The target is a bacterial response regulator.

Target sequence: MNDTTEQETPRRKKVLLIDDEEDFCFFVKLNLEKTGKYEVITTTSGETGLIMASKEHPDLVLLDIIMPDMNGGQVAGLLLDDANTKDIPVLFITAIASRSETQSQDGIIGGRMFIAKPVTAEELEIKIDSVLHE

Starting minibinder sequence: GRSEQRALLDFAFELIPEALEKGRKDIAIGAINAIPTIYRSGDPATLRETREEVEALKRELRQ

Predicted starting complex, target first:
């Protein structure tokens, strides 16, 4: 007879990554999921990413600014327009600016909401945790 | 509100490739840094201030 503890273990946070670089998608999924804290779903397609965001209801979207098929601005705008996805936090990814270039602008707000490539698994987890626990 | 937020978001995103094509990475970074503020805020005062900042970047790019 269980005395139940319906101790709800903390559910893994669901992270959707939309990024055209397959190797980066694999890196992110592998490293975040092995922490046991995240379920990571990935796509290399902006259109598929929008569908996944609406259907899977992720807790966070990681969004590459530059993608060949549908640029990050189009994806971000459509996420913002859709009632099903507009409240999902978005953390933007860029290879355009290094960490030092972002910091040197005193862009503290921008720096918190950006991931600069290349990124280590540890840096990635820290940024994601920061956004999810605001 | 939302239409202003979306229009400004589009404006900032469009500025990035234009700045990079003209060799102005500094302007591209400025636009990039505005994007999270635009995305997170529907507040009219914040959007107005951010619009002024992004418009100034565009003017500098076109001089």
């Amino acid at each position: 007879m269980n005395d139940t503890t319906e101790q709800e273990t903390p559910r893994r946070k669901k992270v959707l990554l939309i990024d055209d670089e397959e190797d980066f998608c694999f890196f992110v999924k592998l490293n975040l999921e092995k922490t046991g804290k995240y379920e990571v779903i990935t796509t290399t397609s902006g259109e598929t990413g929008l569908i996944m965001a609406s259907k899977e209801h992720p807790d966070l979207v990681l969004l590459d600014i530059i993608m060949p098929d549908m640029n990050g601005g189009q994806v971000a705008g459509l996420l913002l327009d859709d009632a099903n996805t507009k409240d999902i936090p978005v953390l933007f990814i860029t290879a355009i600016a290094s960490r030092s270039e972002t910091q040197s602008q005193d862009g503290i707000i921008g720096g918190r909401m950006f991931i600069a490539k290349p990124v280590t698994a540890e840096e990635l987890e820290i940024k994601i945790d920061s956004v999810l626990h605001e | 509100g939302r239409s202003e937020q979306r229009a400004l978001l589009d404006f900032a995103f469009e500025l990035i490739p234009e700045a990079l094509e003209k060799g102005r990475k500094d302007i591209a970074i400025g636009a990039i840094n505005a994007i999270p503020t635009i995305y997170r805020s529907g507040d009219p005062a914040t959007l107005r201030e951010t619009r002024e900042e992004v418009e100034a970047l565009k003017r500098e790019l076109r001089q």

Every complex described here is a computed model, and every binding outcome is a prediction drawn from such models, not a measurement.

The first candidate makes the mutation I29V in the binder's second helix, where Ile29 rests against the target's Ala97 and Glu101. Predicted affinity is essentially unchanged. Valine only grazes Ala97, which suggests that the lost packing is worth little. The starting design remains the template, meaning the best design so far and the one that receives the next mutations.

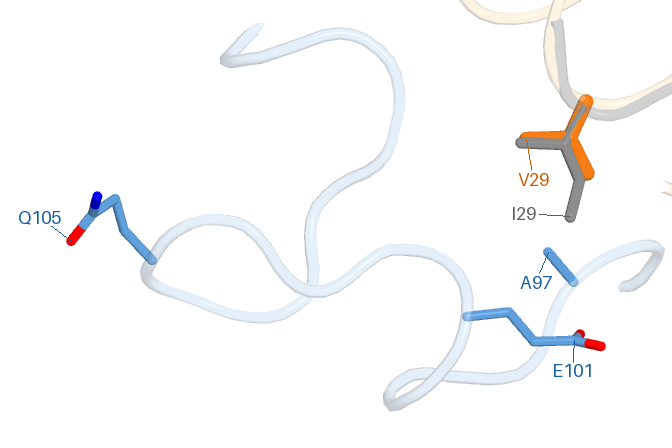
I29V, with the old side chain in gray, the new one in orange, and the target's Ala97, Glu101 and Gln105 in blue. The close-ups each come from a single predicted structure, whose polar contacts are dashed; the text follows the consensus of the predictions, so the two can differ.

L9Q and D10K alter the binder's first helix, where Leu9 lies against the target's Ala76 and Asp10 brushes its Gly73. Predicted affinity falls, and the pair is dropped. No reliable binding pose emerges, so contacts cannot show whether the polar glutamine or the reversed charge is responsible.

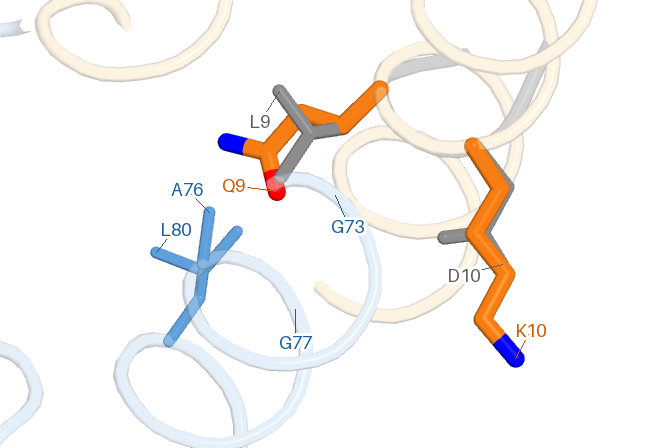
L9Q and D10K overlaid on the template's pose, beside the target's Gly73, Ala76, Gly77 and Leu80.

N33E replaces a second-helix asparagine in faint contact with the target's Gly110 and Phe114. Predicted affinity rises, making this candidate the template. Glu33 itself only skims Phe114. Elsewhere, the binder's Arg2 settles against the target's Leu80, and its Lys25 loses a salt bridge to the target's Glu101. These contacts do not clearly explain the gain.

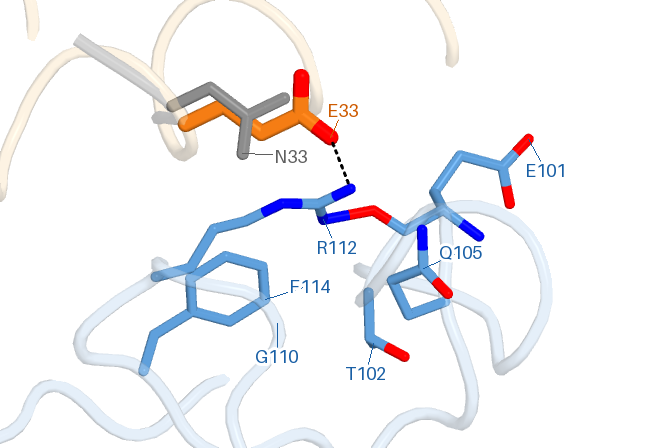
N33E among the target's Glu101, Gly110, Arg112 and Phe114.

L9I and I35T change one residue in each of the first two helices: Leu9, which meets the target's Ala76, and Ile35, which meets its Phe92. Predicted affinity falls sharply, and neither mutation is kept. The binder can no longer be placed with confidence. A β-branched isoleucine may fit poorly at position 9, or threonine may be too small and polar for the phenyl ring of Phe92.

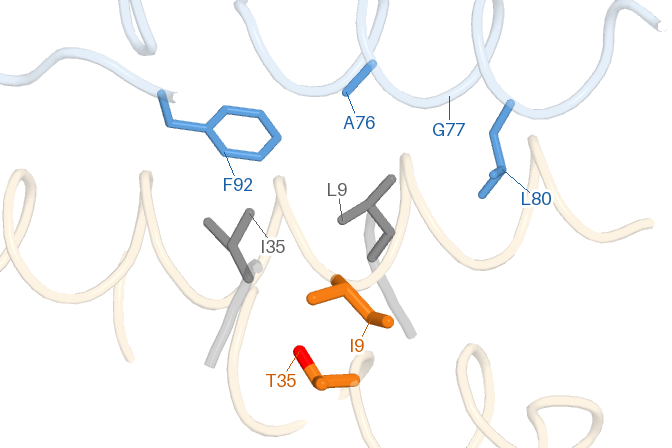
L9I and I35T superimposed on the template's pose, with the target's Ala76, Leu80 and Phe92.

E33S shortens the binder's Glu33, which lightly touches the target's Phe114. The result is a fall in predicted affinity, so glutamate stays. Serine contacts the target's Ile109, while the binder's Lys25 regains its salt bridge and Arg2 leaves the target's Leu80. Since glutamate outperforms both asparagine and serine, its negative charge or its greater tendency to form a helix may be what helps.

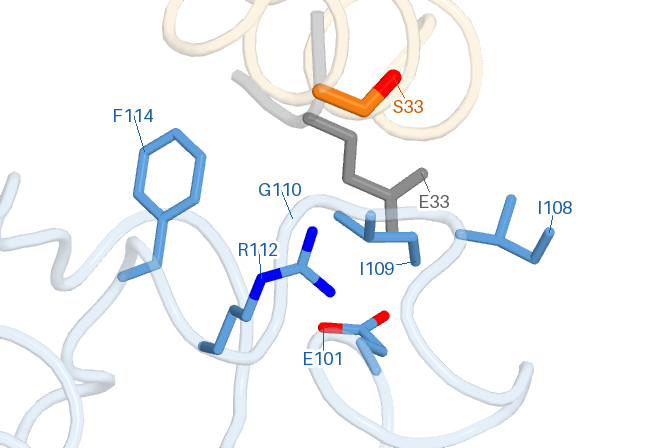
E33S near the target's Ile109, Gly110, Arg112 and Phe114.

The next candidate combines K25R with I29V in the second helix. Lys25 lies along the target's Ile96 and hydrogen-bonds to its backbone, and Ile29 touches the target's Ala97. Predicted affinity falls, and the template stands. Valine still reaches Ala97, but arginine loses the hydrogen bond and most of the contact with Ile96. Because I29V alone is neutral in the starting design, K25R is the likelier cause.

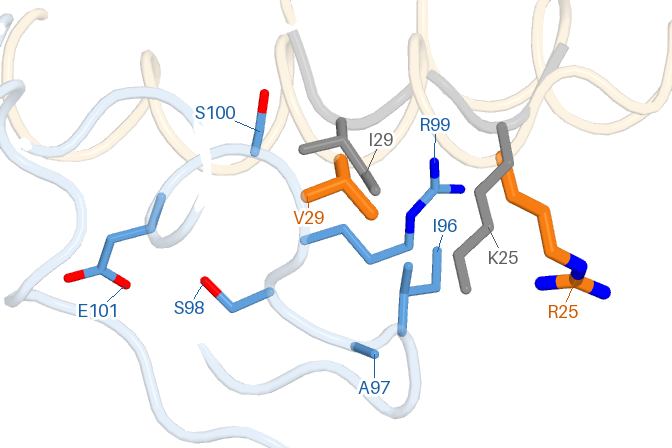
K25R and I29V along the target's stretch from Ile96 to Glu101.

A28F puts an aromatic ring in the second helix, where Ala28 just reaches the target's Ile96. A large fall in predicted affinity follows, and alanine is retained. The model gives no dependable pose, but a plausible reading is that a space suited to a methyl group cannot hold a phenyl ring.

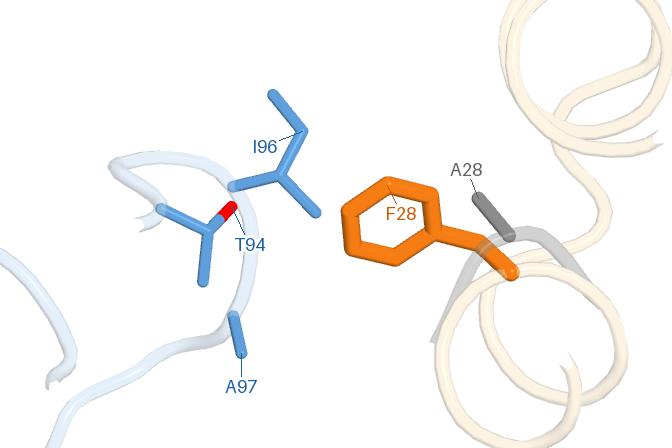
A28F beside the target's Thr94, Ile96 and Ala97.

R6S replaces a first-helix arginine that lies against the target's Gly77 and Asp81, hydrogen-bonding to the glycine's backbone and forming a salt bridge with the aspartate. Predicted affinity falls, so Arg6 remains. Serine still touches Gly77, and both it and the binder's Ser3 hydrogen-bond to Asp81. These neutral bonds apparently do not make up for the salt bridge and the backbone bond.

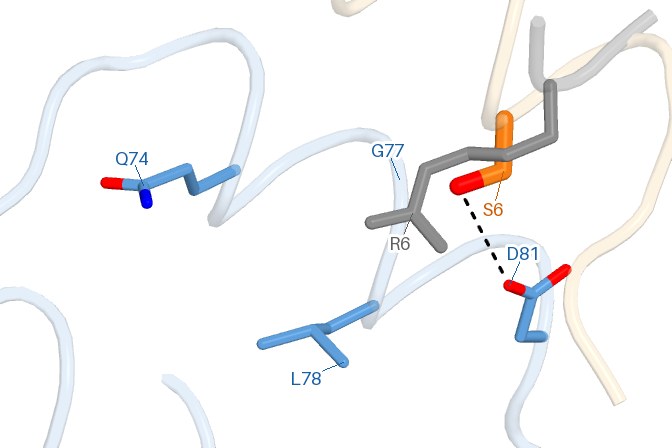
R6S with the target's Gln74, Gly77, Leu78 and Asp81.

I32A and I35L sit on the hydrophobic face of the second helix, where Ile32 contacts the target's Ile65, Ile96 and Phe114, and Ile35 contacts its Phe92. With both in place predicted affinity falls, and the candidate is set aside. Ala32 keeps only Phe114, while Leu35 reaches Ile65 as well as Phe92. The gap left by alanine probably costs more than leucine recovers, though neither mutation is tested alone.

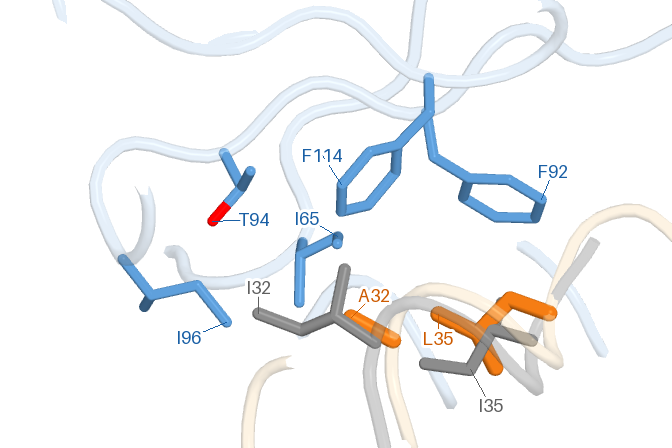
I32A and I35L facing the target's Ile65, Phe92, Ile96 and Phe114.

I29W and E33Q replace the binder's Ile29, next to the target's Ala97, and its Glu33, at the edge of the target's Phe114. Predicted affinity falls, and neither is carried forward. Tryptophan spreads over the target's Ala97, Ser98 and Glu101 and hydrogen-bonds to Ser98, while glutamine keeps the faint touch on Phe114. The added contacts do not account for the result, which could reflect the lost charge at position 33 or the bulk of tryptophan.

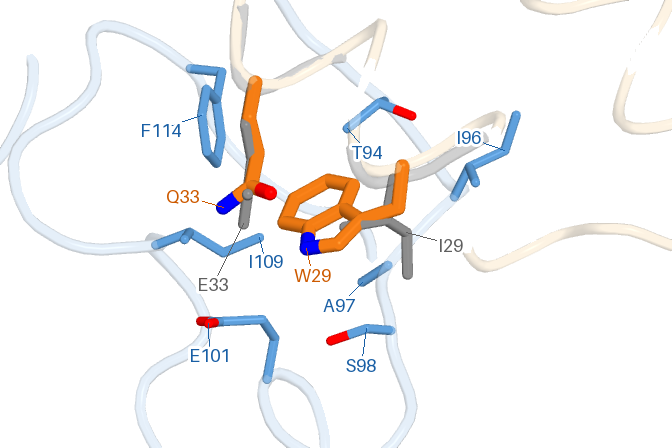
I29W and E33Q with the target's Ala97, Ser98, Glu101 and Phe114.

R6E and R40G exchange two binder arginines. Arg6 engages the target's Gly77 and Asp81, and Arg40, in the second helix, leans on its Met113. Predicted affinity falls steeply, leaving the template as it is. There is no trustworthy pose to inspect, but glutamate would be expected to repel Asp81, and glycine may loosen the helix as well as giving up the Met113 contact.

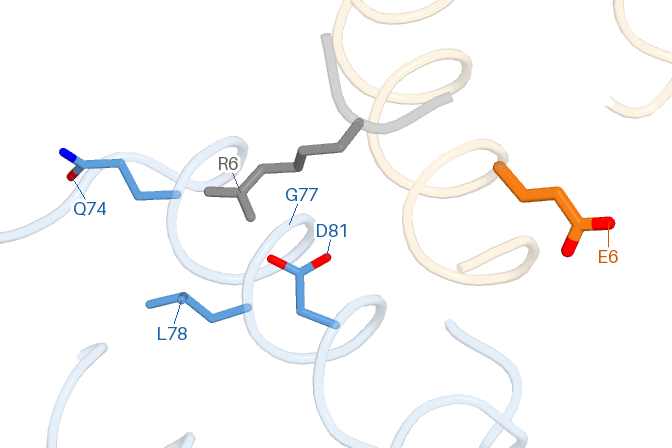
R6E placed on the template's pose, near the target's Gly77 and Asp81.

R6Q offers a fairly long, neutral side chain in place of the arginine that bonds to the target's Gly77 and Asp81. Predicted affinity falls, and the mutation is discarded. Glutamine hydrogen-bonds to Asp81 but has neither the salt bridge nor the hold on Gly77. As with serine, polarity alone seems insufficient.

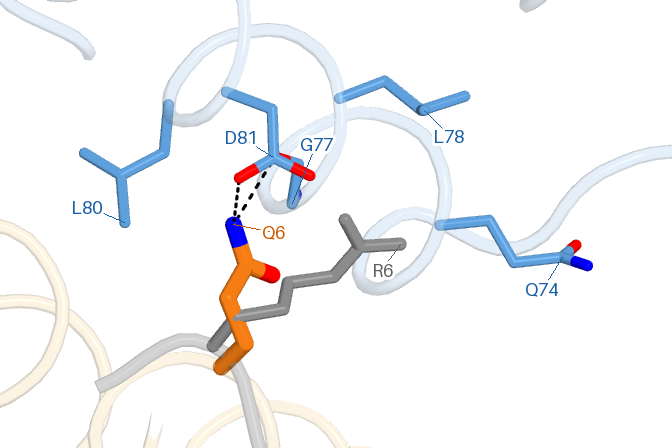
R6Q beside the target's Gly77, Leu80 and Asp81.

R6P puts proline at the same binder position, opposite the target's Gly77 and Asp81. Predicted affinity falls by a wide margin, and arginine is kept. No convincing pose is found. Proline cannot make arginine's bonds and, lacking a backbone NH, may also distort the first helix.

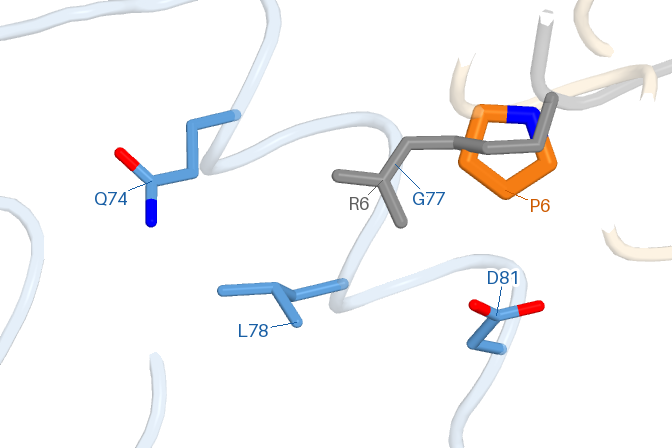
R6P with the target's Gln74, Gly77, Leu78 and Asp81.

R6A and I29M together alter the binder's contact with the target's Gly77 and Asp81 and its contact with Ala97. Predicted affinity falls far below the template's, and both are dropped. Alanine retains only packing against Gly77, although the binder's Ser3 picks up hydrogen bonds to Asp81. Methionine lies against the target's Ile109 instead of Ala97. Losing arginine probably accounts for part of the fall, and methionine may add to it.

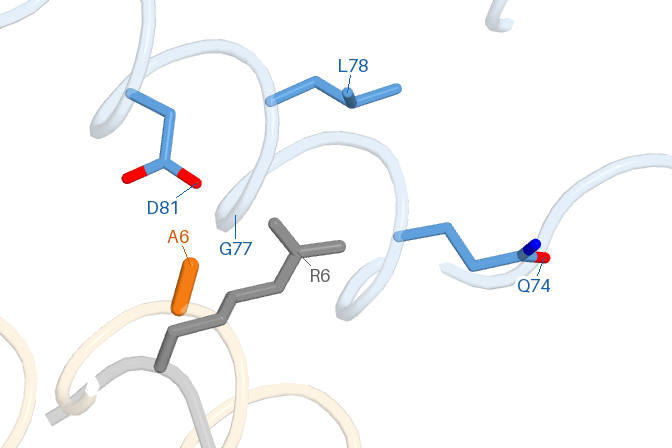
R6A opposite the target's Gly77 and Asp81.

P17Y and T37I change residues in the first and second helices, neither of which has a steady contact with the target. Predicted affinity rises, and both mutations enter the template. Tyr17 hydrogen-bonds to the backbone of the target's Ile65, Gly72 and Gly73 and nestles against its Ile66 and Asn71, whereas Ile37 makes no lasting contact. The binder's Lys25 also recovers its salt bridge with the target's Glu101. Tyrosine is the likelier contributor, since glycines leave backbone accessible to its hydroxyl and removing proline may steady the helix, but its effect is not separated from that of T37I.

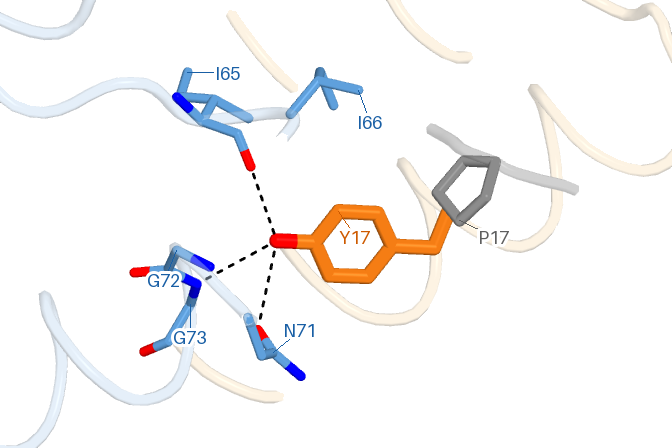
P17Y with the target's Ile65, Ile66, Asn71, Gly72 and Gly73.

R2W and R6K act near the binder's N-terminus, where Arg2, in a loop, grazes the target's Leu80 and Arg6 bonds to its Gly77 and Asp81. There is a steep fall in predicted affinity, so both arginines stay. Tryptophan lies against Asp81, and lysine finds no steady partner. Positive charge alone may not be enough at position 6, or the tryptophan may obstruct the approach to Asp81.

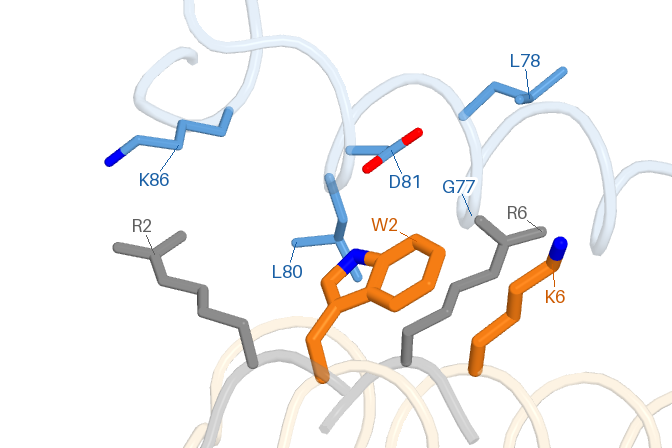
R2W and R6K near the target's Gly77, Leu80, Asp81 and Lys86.

I35M and R40F replace the second-helix residues that rest on the target's Phe92 and Met113, respectively. Predicted affinity falls greatly, and the template is unchanged. The pose is too uncertain for contacts to explain this. Flexible methionine may fill the space less well than isoleucine, or phenylalanine may suit the arginine's site poorly.

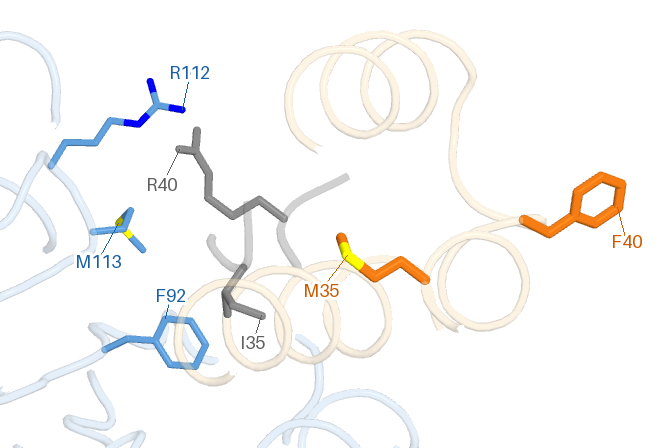
I35M and R40F overlaid on the template's pose, with the target's Phe92, Arg112 and Met113.

E33L and Y39R also lie in the second helix. In the current template Glu33 has no steady target contact, while Tyr39 sits among the target's Ala76, Leu80, Val90 and Phe92. Predicted affinity falls sharply, and the pair is not kept. Leucine gains packing with the target's Thr102 and Phe114. Arginine keeps Val90 and hydrogen-bonds to the target's backbone at Ala76 and Ile88, but gives up Leu80 and Phe92, and the binder's Tyr17 loses its bonds to the target's Gly72 and Gly73. Putting a charge in a hydrophobic pocket is probably costly, and removing Glu33 may contribute.

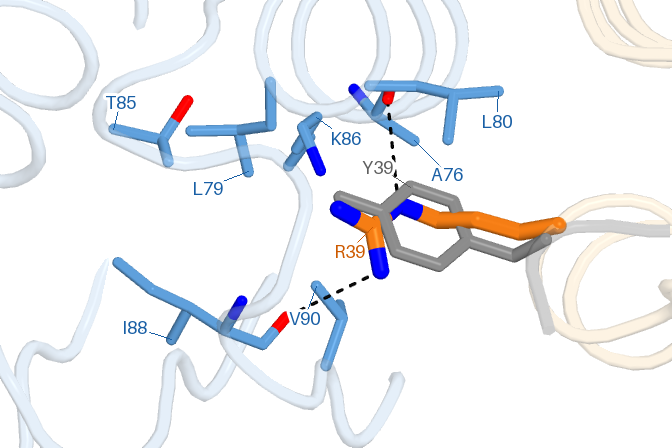
Y39R among the target's Ala76, Leu80, Ile88 and Val90.

I16L in the first helix is paired with R59E in the third, and neither original residue contacts the target consistently. Predicted affinity rises, and this candidate becomes the template. Leu16 lightly brushes the target's Ile65 and Ile96, while Glu59 has no steady partner on the target. Such faint contacts explain little; a better hydrophobic fit, or an effect on the binder's fold or net charge, is possible.

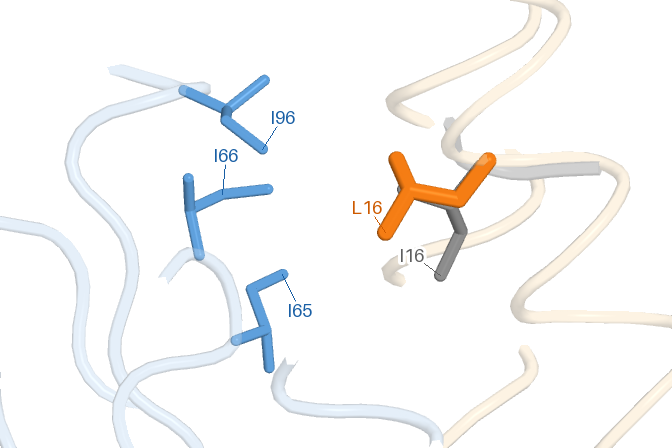
I16L beside the target's Ile65, Ile66 and Ile96.

That candidate is the best design overall. It carries I16L, P17Y, N33E, T37I and R59E, its interface is modelled with confidence, and its predicted affinity is far above that of the starting design.

Final minibinder sequence: GRSEQRALLDFAFELLYEALEKGRKDIAIGAIEAIPIIYRSGDPATLRETREEVEALKEELRQ

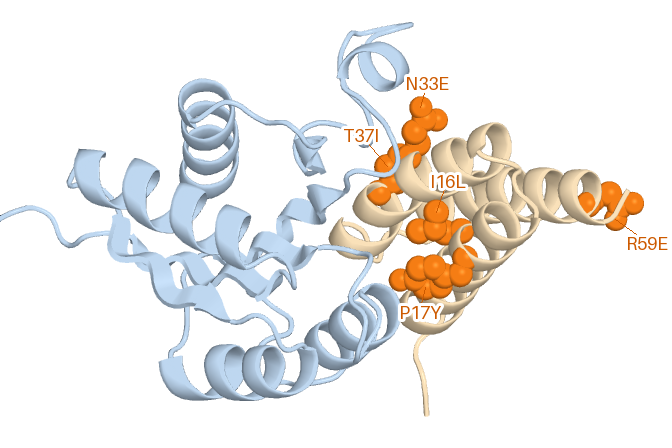
The whole final complex, with the target in pale blue, the binder in pale orange and the side chains that differ from the start as orange spheres.

Against this target, the predictions favor two binder helices that present a hydrophobic face with polar anchors around it. In the first helix, Leu9 and Phe13 cover the target's Ala76, with Phe13 extending over its Ile65, Gly72 and Gly73, and Leu20 meets its Ile96. In the second, isoleucines at 32 and 35 cover the target's Ile96, Phe114 and Phe92, and the aromatic Tyr39 fills the pocket between its Ala76, Leu80, Val90 and Phe92. The best-supported anchor is arginine at position 6, which reaches both Asp81 and the Gly77 backbone of the target. Paired mutations also point to tyrosine at 17 and lysine at 25, each bonding to target backbone. Glutamate is preferred at 33 for reasons the contacts leave open, and Leu16, Ile37 and Glu59 belong to favored pairs without being tested alone.

The predictions argue against replacing the binder's Arg6 or putting a bulky ring at position 28. With less certainty, because the mutations come in pairs, they also disfavor shrinking Ile32, enlarging Ile29, placing a charge at position 39, and substituting Leu9, Ile35 or Arg40.